# Fitting an antibody to a charged face of a WGR domain

How does an antibody grip a surface where acidic and basic side chains lie beside hydrophobic ones? Burying a charge costs it its water, so the binder must offer polar partners while fitting the nonpolar patches between them. That is the problem posed by this site on a WGR domain-containing protein from Poribacteria bacterium.

Target sequence: MYTYEEIEFRIPVREGFYNYRQKVSPAYLVIDIDIPWASIVVHRKPGKPDDRWYVSEFSTGGSINIPKSTSRDEAVQHAVAKIRQLGREGYQKGLL

Starting antibody Fv: VH: EVQLVQSGAEVKKPGASVKVSCKASGYRFTRYFIYWVRQAPGQGLEWIGEIIVRNGNTNFNEKFKSRATLTVDTSTSTAYLELSSLRSEDTAVYYCARSPGMAYWGQGTLVTVSS VL: DIQMTQSPSSLSASVGDRVTITCKASQNIGNDLAWFQQKPGKAPKGLIRSASTLQSGVPSRFSGSGSGTDFTLTISSLQPEDFATYYCQQSDDDPWTFGQGTKVEIK

A model of the two together, with the target as the first chain:
Amino acid sequence: MYTYEEIEFRIPVREGFYNYRQKVSPAYLVIDIDIPWASIVVHRKPGKPDDRWYVSEFSTGGSINIPKSTSRDEAVQHAVAKIRQLGREGYQKGLL
Amino acid sequence: EVQLVQSGAEVKKPGASVKVSCKASGYRFTRYFIYWVRQAPGQGLEWIGEIIVRNGNTNFNEKFKSRATLTVDTSTSTAYLELSSLRSEDTAVYYCARSPGMAYWGQGTLVTVSS
Amino acid sequence: DIQMTQSPSSLSASVGDRVTITCKASQNIGNDLAWFQQKPGKAPKGLIRSASTLQSGVPSRFSGSGSGTDFTLTISSLQPEDFATYYCQQSDDDPWTFGQGTKVEIK
């Protein structure tokens, strides 16, 4: 079980040829993932929800690819596993 | 407790610029957004824009985009609004507010623009 | 721009009354709607976010409901300190916009 703090959050979105930052709601900063060099936000997709939870990197809004997850805890578990698999260097490289 | 403390009132002439500060305390400054809103005398509230404190990215009401600059100094936990090319219509109380949902507001800064 | 229309523009009520203020958005904004209280000469104070989530420290007599285009703020038992102007605000699309306000006066 993770600790969550509700925040406002925007992610980069492409719509046709336009790029902008779109609000996602609700969004939660995950406090206790025990990875000091990573920070993640669990949120719904932009626009109308599809009953999934998504995870993005806090600083950039960059997506973290995870399996379909219908609970917040499940989404975060998948994201943490992915981040640990990538390691610090792989994680930081993926943000660029 | 969360506090947002703004700089004092300003009197400016048309064409000048103003820079309003908003010092945050009682929370982790980089965790939240800072919003800027104004209220002309006897009028409602108007959203100016926001700054994503953690990365400095901004989103503006298009009405202000060419004249407004939002910045932060994380070492002092302070956000700034700079508004240039001031006109009499810019006379208002300027507020900063913190996410989510603008729960916390600064006390306001009166900016008076008159010739 | 999304227009936010509040009703009524003003009302008078007695202490203990149930007060209802409505807010209508010009398009579907989901639940991206907040309510604020502003007393004369003071900064606004957040009451409700996400249509129905009470902000920390706000008395339970305040509640919000609605989704899509029609939203309601309810004060279940009006208190003397509730004399203020109330604003709704959408955060679904930029620019974020506020309703015109509803002034609540205590008889």

HC and LC mark the antibody's heavy and light chains, each numbered sequentially; residues without either label belong to the target. Every structure and outcome here is a computed prediction, with no binding measurement behind it. Each mutant is made from, and compared with, the working design, the best one so far.

## The heavy-chain loops and nearby light-chain residues

What happens when HC Phe33→Tyr in CDR-H1 is paired with LC Asp32→Asn in CDR-L1?

Result: The mutant ranks far lower. HC Phe33 originally rests against Glu8, Phe9 and Arg10, while LC Asp32 forms a salt bridge with Lys23. The mutant has no reliable modelled placement, and either replacement could be responsible.

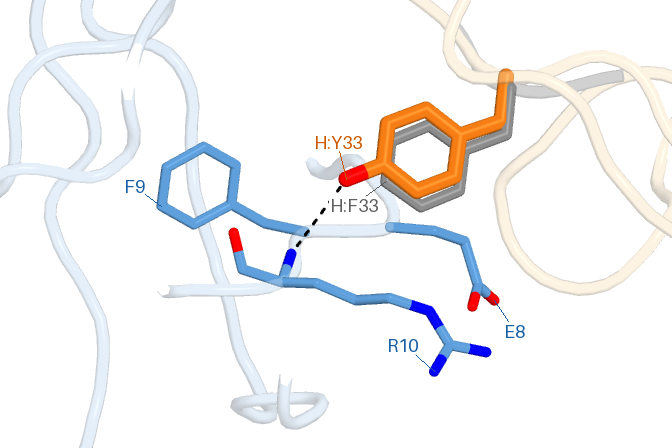
HC Phe33→Tyr beside Glu8, Phe9 and Arg10, with the old side chain gray, the new one orange and target residues blue. Only one of the repeated predictions is pictured each time, with dashes for its possible hydrogen bonds; the description keeps to bonds found in a majority of the models.

What does HC Phe33→Tyr do alone?

Result: Computed binding again drops sharply. In this background, one added hydroxyl on the ring is enough to leave the binding geometry uncertain. The contacts do not explain why.

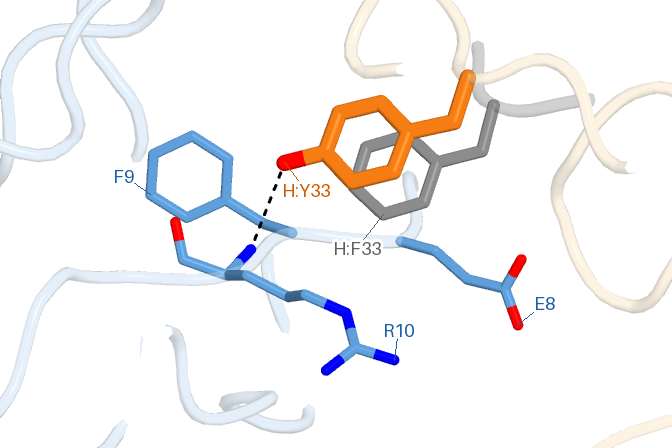
HC Phe33→Tyr with Glu8, Phe9 and Arg10.

How does HC Arg54→Lys in CDR-H2 fare alongside HC Ser99→Ile in CDR-H3?

Result: The pair is predicted to be very damaging, with no trustworthy docking. HC Arg54 lies against Phe9 and Phe58 and hydrogen-bonds to the Phe58 backbone; HC Ser99 touches Glu8. Lysine keeps the charge but changes the shape, while isoleucine puts nonpolar bulk near an acid. Their effects cannot be separated.

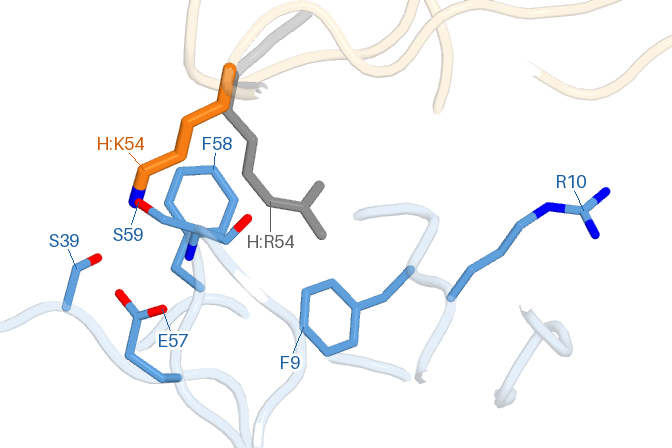
HC Arg54→Lys near Phe9, Phe58 and Ser59, with the mutant laid onto the earlier design's pose.

What about HC Asn55→Tyr in CDR-H2 with the framework replacement LC Arg49→Leu?

Result: This mutant ranks far below the working design and has no convincing pose. HC Asn55 normally hydrogen-bonds to the Ser59 backbone, and LC Arg49 forms a salt bridge with Glu6. Leucine cannot pair with that charge, though the tyrosine may also contribute.

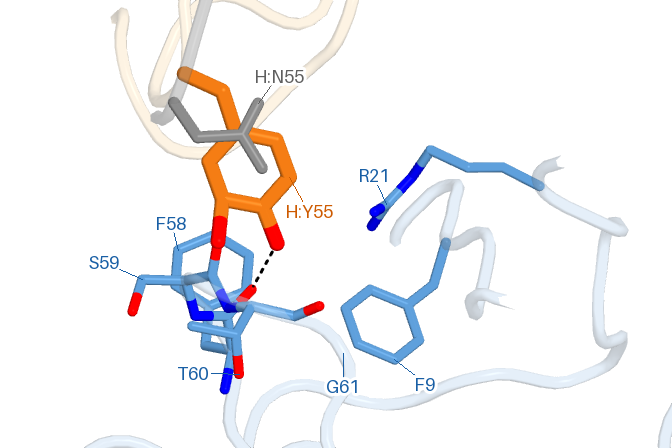
HC Asn55→Tyr near Phe58, Ser59 and Thr60.

Suppose HC Asn55→Leu is combined with HC Ser99→Tyr?

Result: Computed binding goes down steeply, and the arrangement of the complex is unresolved. Leucine's side chain cannot hydrogen-bond to Ser59, and tyrosine may crowd Glu8. Either could account for the fall.

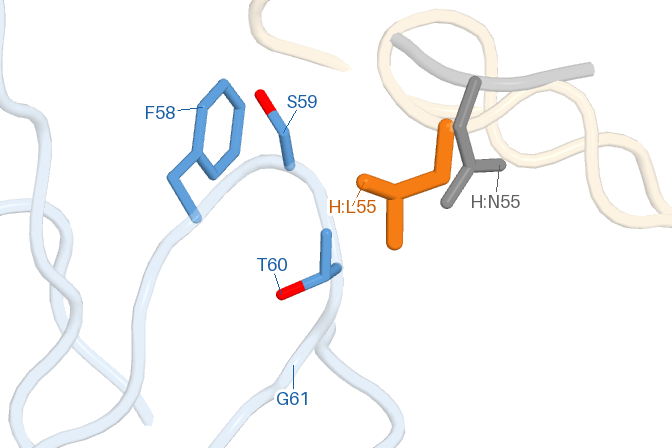
HC Asn55→Leu near Phe58, Ser59 and Thr60, with the mutant laid onto the earlier design's pose.

And if HC Ser99→Tyr is instead joined by HC Tyr32→Val in CDR-H1?

Result: The combination is predicted to be very harmful, leaving no dependable pose. HC Tyr32 hydrogen-bonds to Glu5 and leans on Ile7, and valine has neither its hydroxyl nor its reach. Bulk at HC position 99 is also a suspect, though it has only appeared with other replacements.

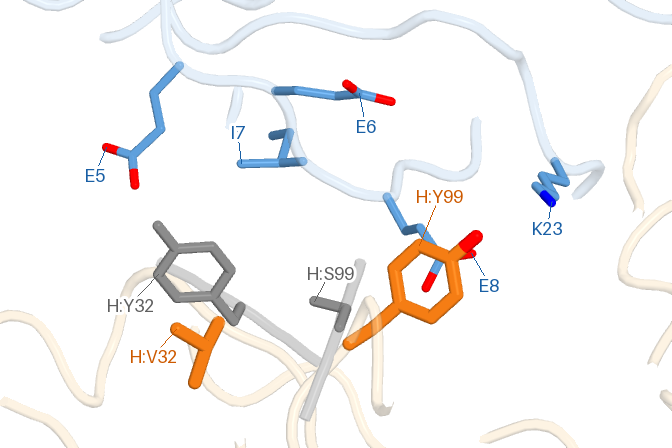
HC Tyr32→Val and HC Ser99→Tyr near Glu5, Ile7 and Glu8, with the mutant laid onto the earlier design's pose.

How does HC Tyr32→Arg perform by itself?

Result: It ranks far lower, with an uncertain placement. Arginine could in principle pair with Glu5, but charge alone apparently cannot substitute for a ring that meets Ile7 while presenting a hydroxyl to the acid.

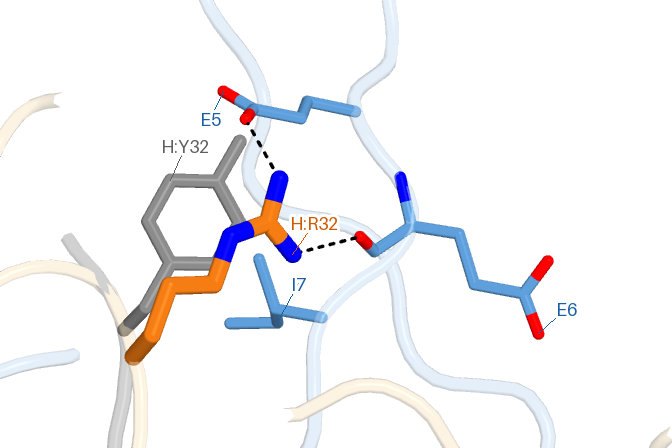
HC Tyr32→Arg with Glu5, Glu6 and Ile7.

## Around Lys23 and Glu8

What follows from LC Asp32→Gln?

Result: The replacement is predicted to be advantageous. The salt bridge to Lys23 gives way to hydrogen bonds with both Lys23 and Ser25, and HC Ile52 gains contact with Arg10. Glutamine's longer reach and ability to both donate and accept probably suit this polar edge. LC Gln32 enters the working design.

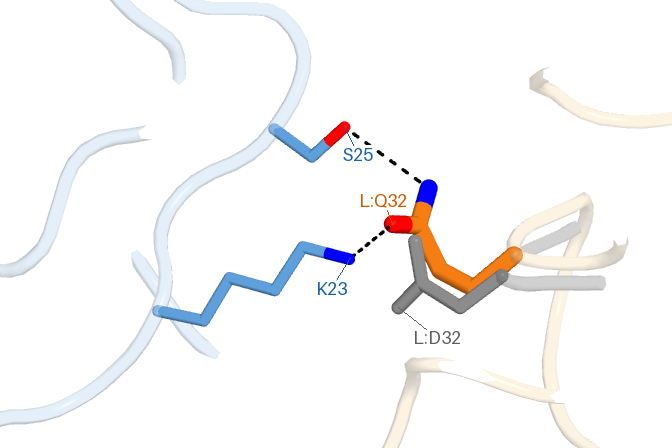
LC Asp32→Gln with Lys23 and Ser25.

With LC Gln32 present, what does HC Phe33→Tyr do?

Result: It is predicted to be tolerated, ranking about the same, and is not kept. The ring still meets Glu8, Phe9 and Arg10 and adds a hydrogen bond to the Arg10 backbone. LC Trp96 gains contact with Glu8, while HC Ile52 leaves Arg10 and HC Pro100 leaves Glu8. These changes may cancel, but they do not explain the contrast with the starting background.

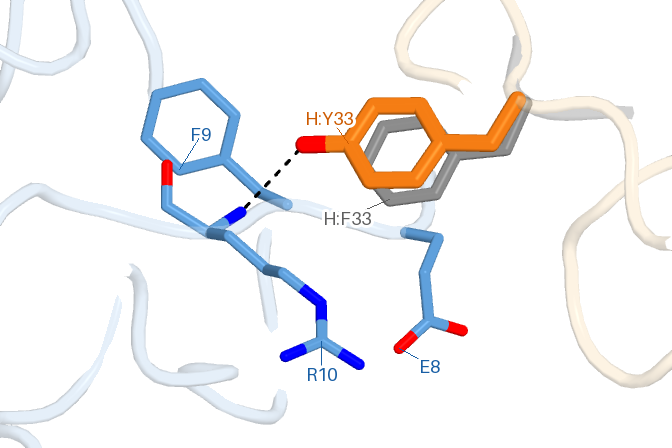
HC Phe33→Tyr beside Glu8, Phe9 and Arg10.

What is the effect of HC Tyr35→Ile in CDR-H1?

Result: Computed binding falls a long way, and no reliable complex emerges. HC Tyr35 hydrogen-bonds to Glu8. The shorter, nonpolar isoleucine cannot, which probably deprives that carboxylate of an important partner.

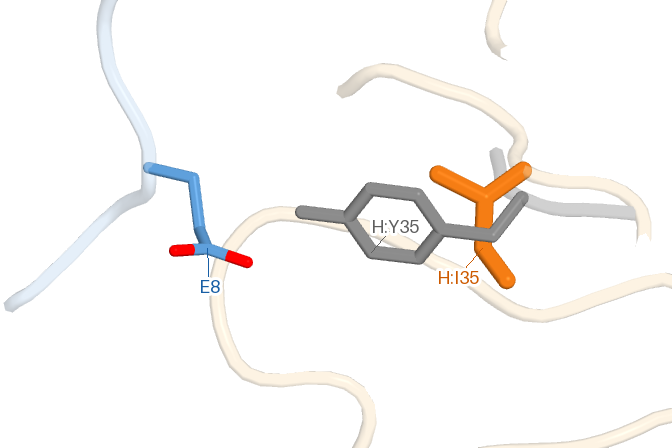
HC Tyr35→Ile near Glu8, with the mutant laid onto the earlier design's pose.

## CDR-H2 and its neighbours

How do HC Phe33→Tyr and HC Arg54→Val behave together?

Result: The mutant ranks far higher, and both replacements join the working design. HC Tyr33 packs against Glu8 and Phe9 and hydrogen-bonds to the Arg10 backbone. HC Val54 keeps arginine's contacts with Phe58 and Ser59, giving up Phe9 and the Phe58 backbone bond. HC Ile52 and HC Pro100 again lose their contacts with Arg10 and Glu8.

Since the tyrosine alone makes little difference here, the gain appears to need valine, though valine is never tested without it. A compact nonpolar group may suit Phe58 better than a long charged one.

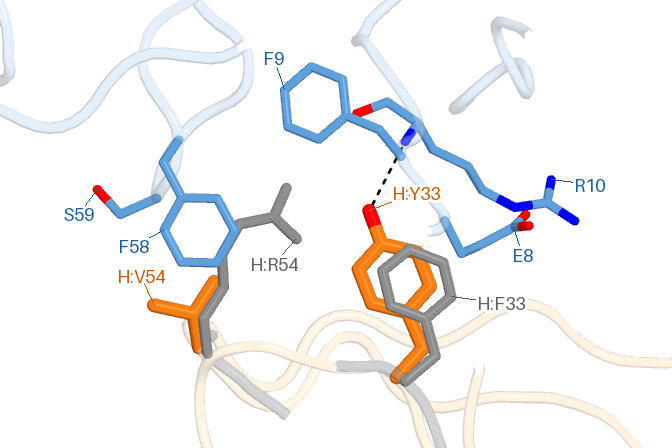
HC Phe33→Tyr and HC Arg54→Val with Glu8, Phe9, Arg10, Phe58 and Ser59.

What does HC Asn57→Ser in CDR-H2 bring?

Result: It is predicted to be harmless, with essentially the same rank, so asparagine stays. Serine retains the contact with Arg21 and adds a hydrogen bond to it. That bond may merely replace one to water.

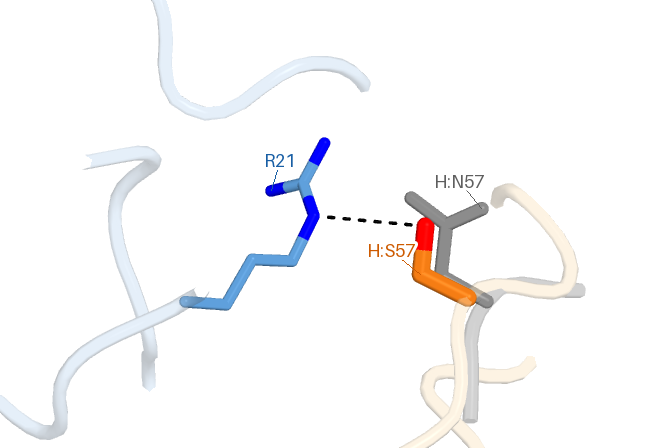
HC Asn57→Ser with Arg21.

What if HC Tyr33→Phe accompanies HC Val54→His?

Result: Computed binding goes down. Phenylalanine still meets Glu8 and Phe9 but loses the Arg10 backbone bond, while histidine still touches Phe58 and Ser59. HC Asn55 loses its bond to Ser59, HC Asn57 its contact with Arg21, and HC Glu50 its packing against Arg10. CDR-H2 seems to shift, but neither replacement can be blamed individually.

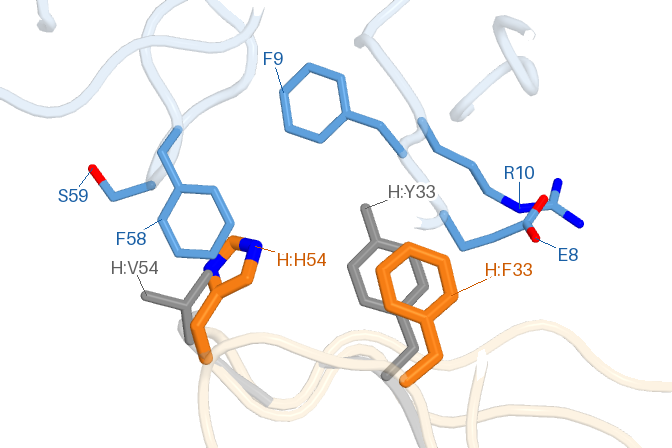
HC Tyr33→Phe and HC Val54→His with Glu8, Phe9, Arg10, Phe58 and Ser59.

How does HC Asn59→Arg in CDR-H2 fare?

Result: It ranks lower. Like asparagine, arginine touches Arg10, but it brings a positive charge close to another. Although HC Tyr33 gains packing against Arg10, HC Glu50 loses it, LC Asp94 loses its salt bridge there, and LC Gln32 no longer bonds to Ser25. Repulsion probably disturbs this network.

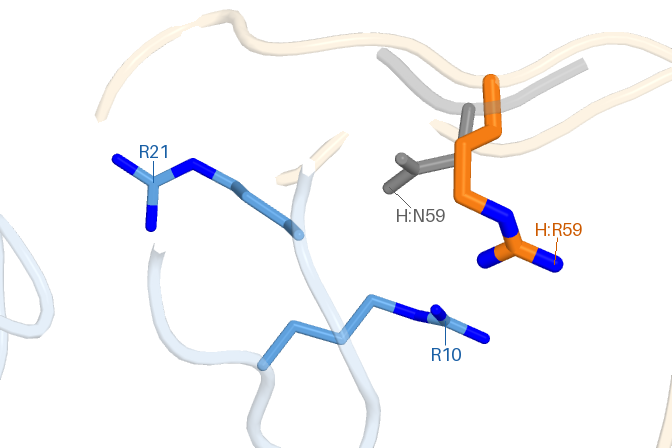
HC Asn59→Arg with Arg10 and Arg21.

## CDR-H3

What comes of HC Ser99→Gly?

Result: The replacement is predicted to be helpful and is kept. Where serine rests against Glu8, glycine makes almost no contact, and HC Tyr35 now packs against that glutamate. The extra room may let Glu8 settle closer to its partner, consistent with the poor showing of mutants carrying isoleucine or tyrosine here.

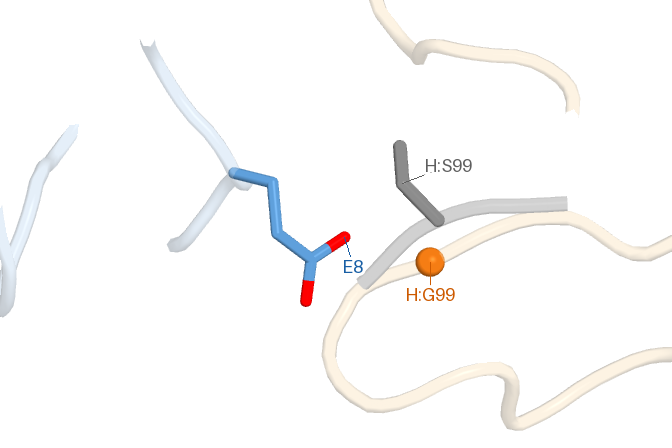
HC Ser99→Gly beside Glu8.

## What this target wants

The best design carries HC Phe33→Tyr, HC Arg54→Val, HC Ser99→Gly and LC Asp32→Gln. It ranks far above the start, with a confidently modelled interface.

Final antibody Fv: VH: EVQLVQSGAEVKKPGASVKVSCKASGYRFTRYYIYWVRQAPGQGLEWIGEIIVVNGNTNFNEKFKSRATLTVDTSTSTAYLELSSLRSEDTAVYYCARGPGMAYWGQGTLVTVSS VL: DIQMTQSPSSLSASVGDRVTITCKASQNIGNQLAWFQQKPGKAPKGLIRSASTLQSGVPSRFSGSGSGTDFTLTISSLQPEDFATYYCQQSDDDPWTFGQGTKVEIK

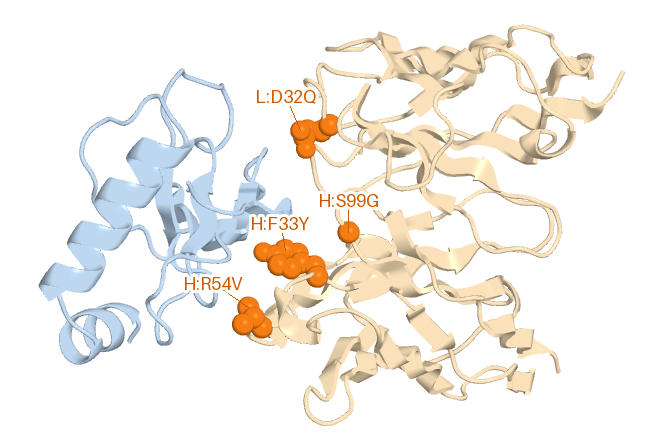
The whole final complex, with the target pale blue, the binder pale orange and side chains that differ from the start as orange spheres.

The predictions favor giving Glu8 both partners and room: hydrogen bonds from HC Tyr35 and the HC Gly101 backbone, with glycine at HC position 99. They favor HC Tyr32 against Glu5 and Ile7, HC Tyr33 together with compact HC Val54 along the Phe9 and Phe58 patch, and neutral LC Gln32 reaching Lys23 and Ser25. Near Arg21, asparagine or serine serves at HC position 57.

Salt bridges persist from HC Arg31 to Glu5, LC Arg49 to Glu6, and HC Glu50 and LC Asp94 to Arg10, although none is tested by replacing its antibody residue alone. The predictions discourage removing the tyrosines at HC positions 32 and 35, placing positive charge beside Arg10 and, less certainly, adding bulk at HC position 99 or replacing HC Asn55 with a larger, more hydrophobic residue.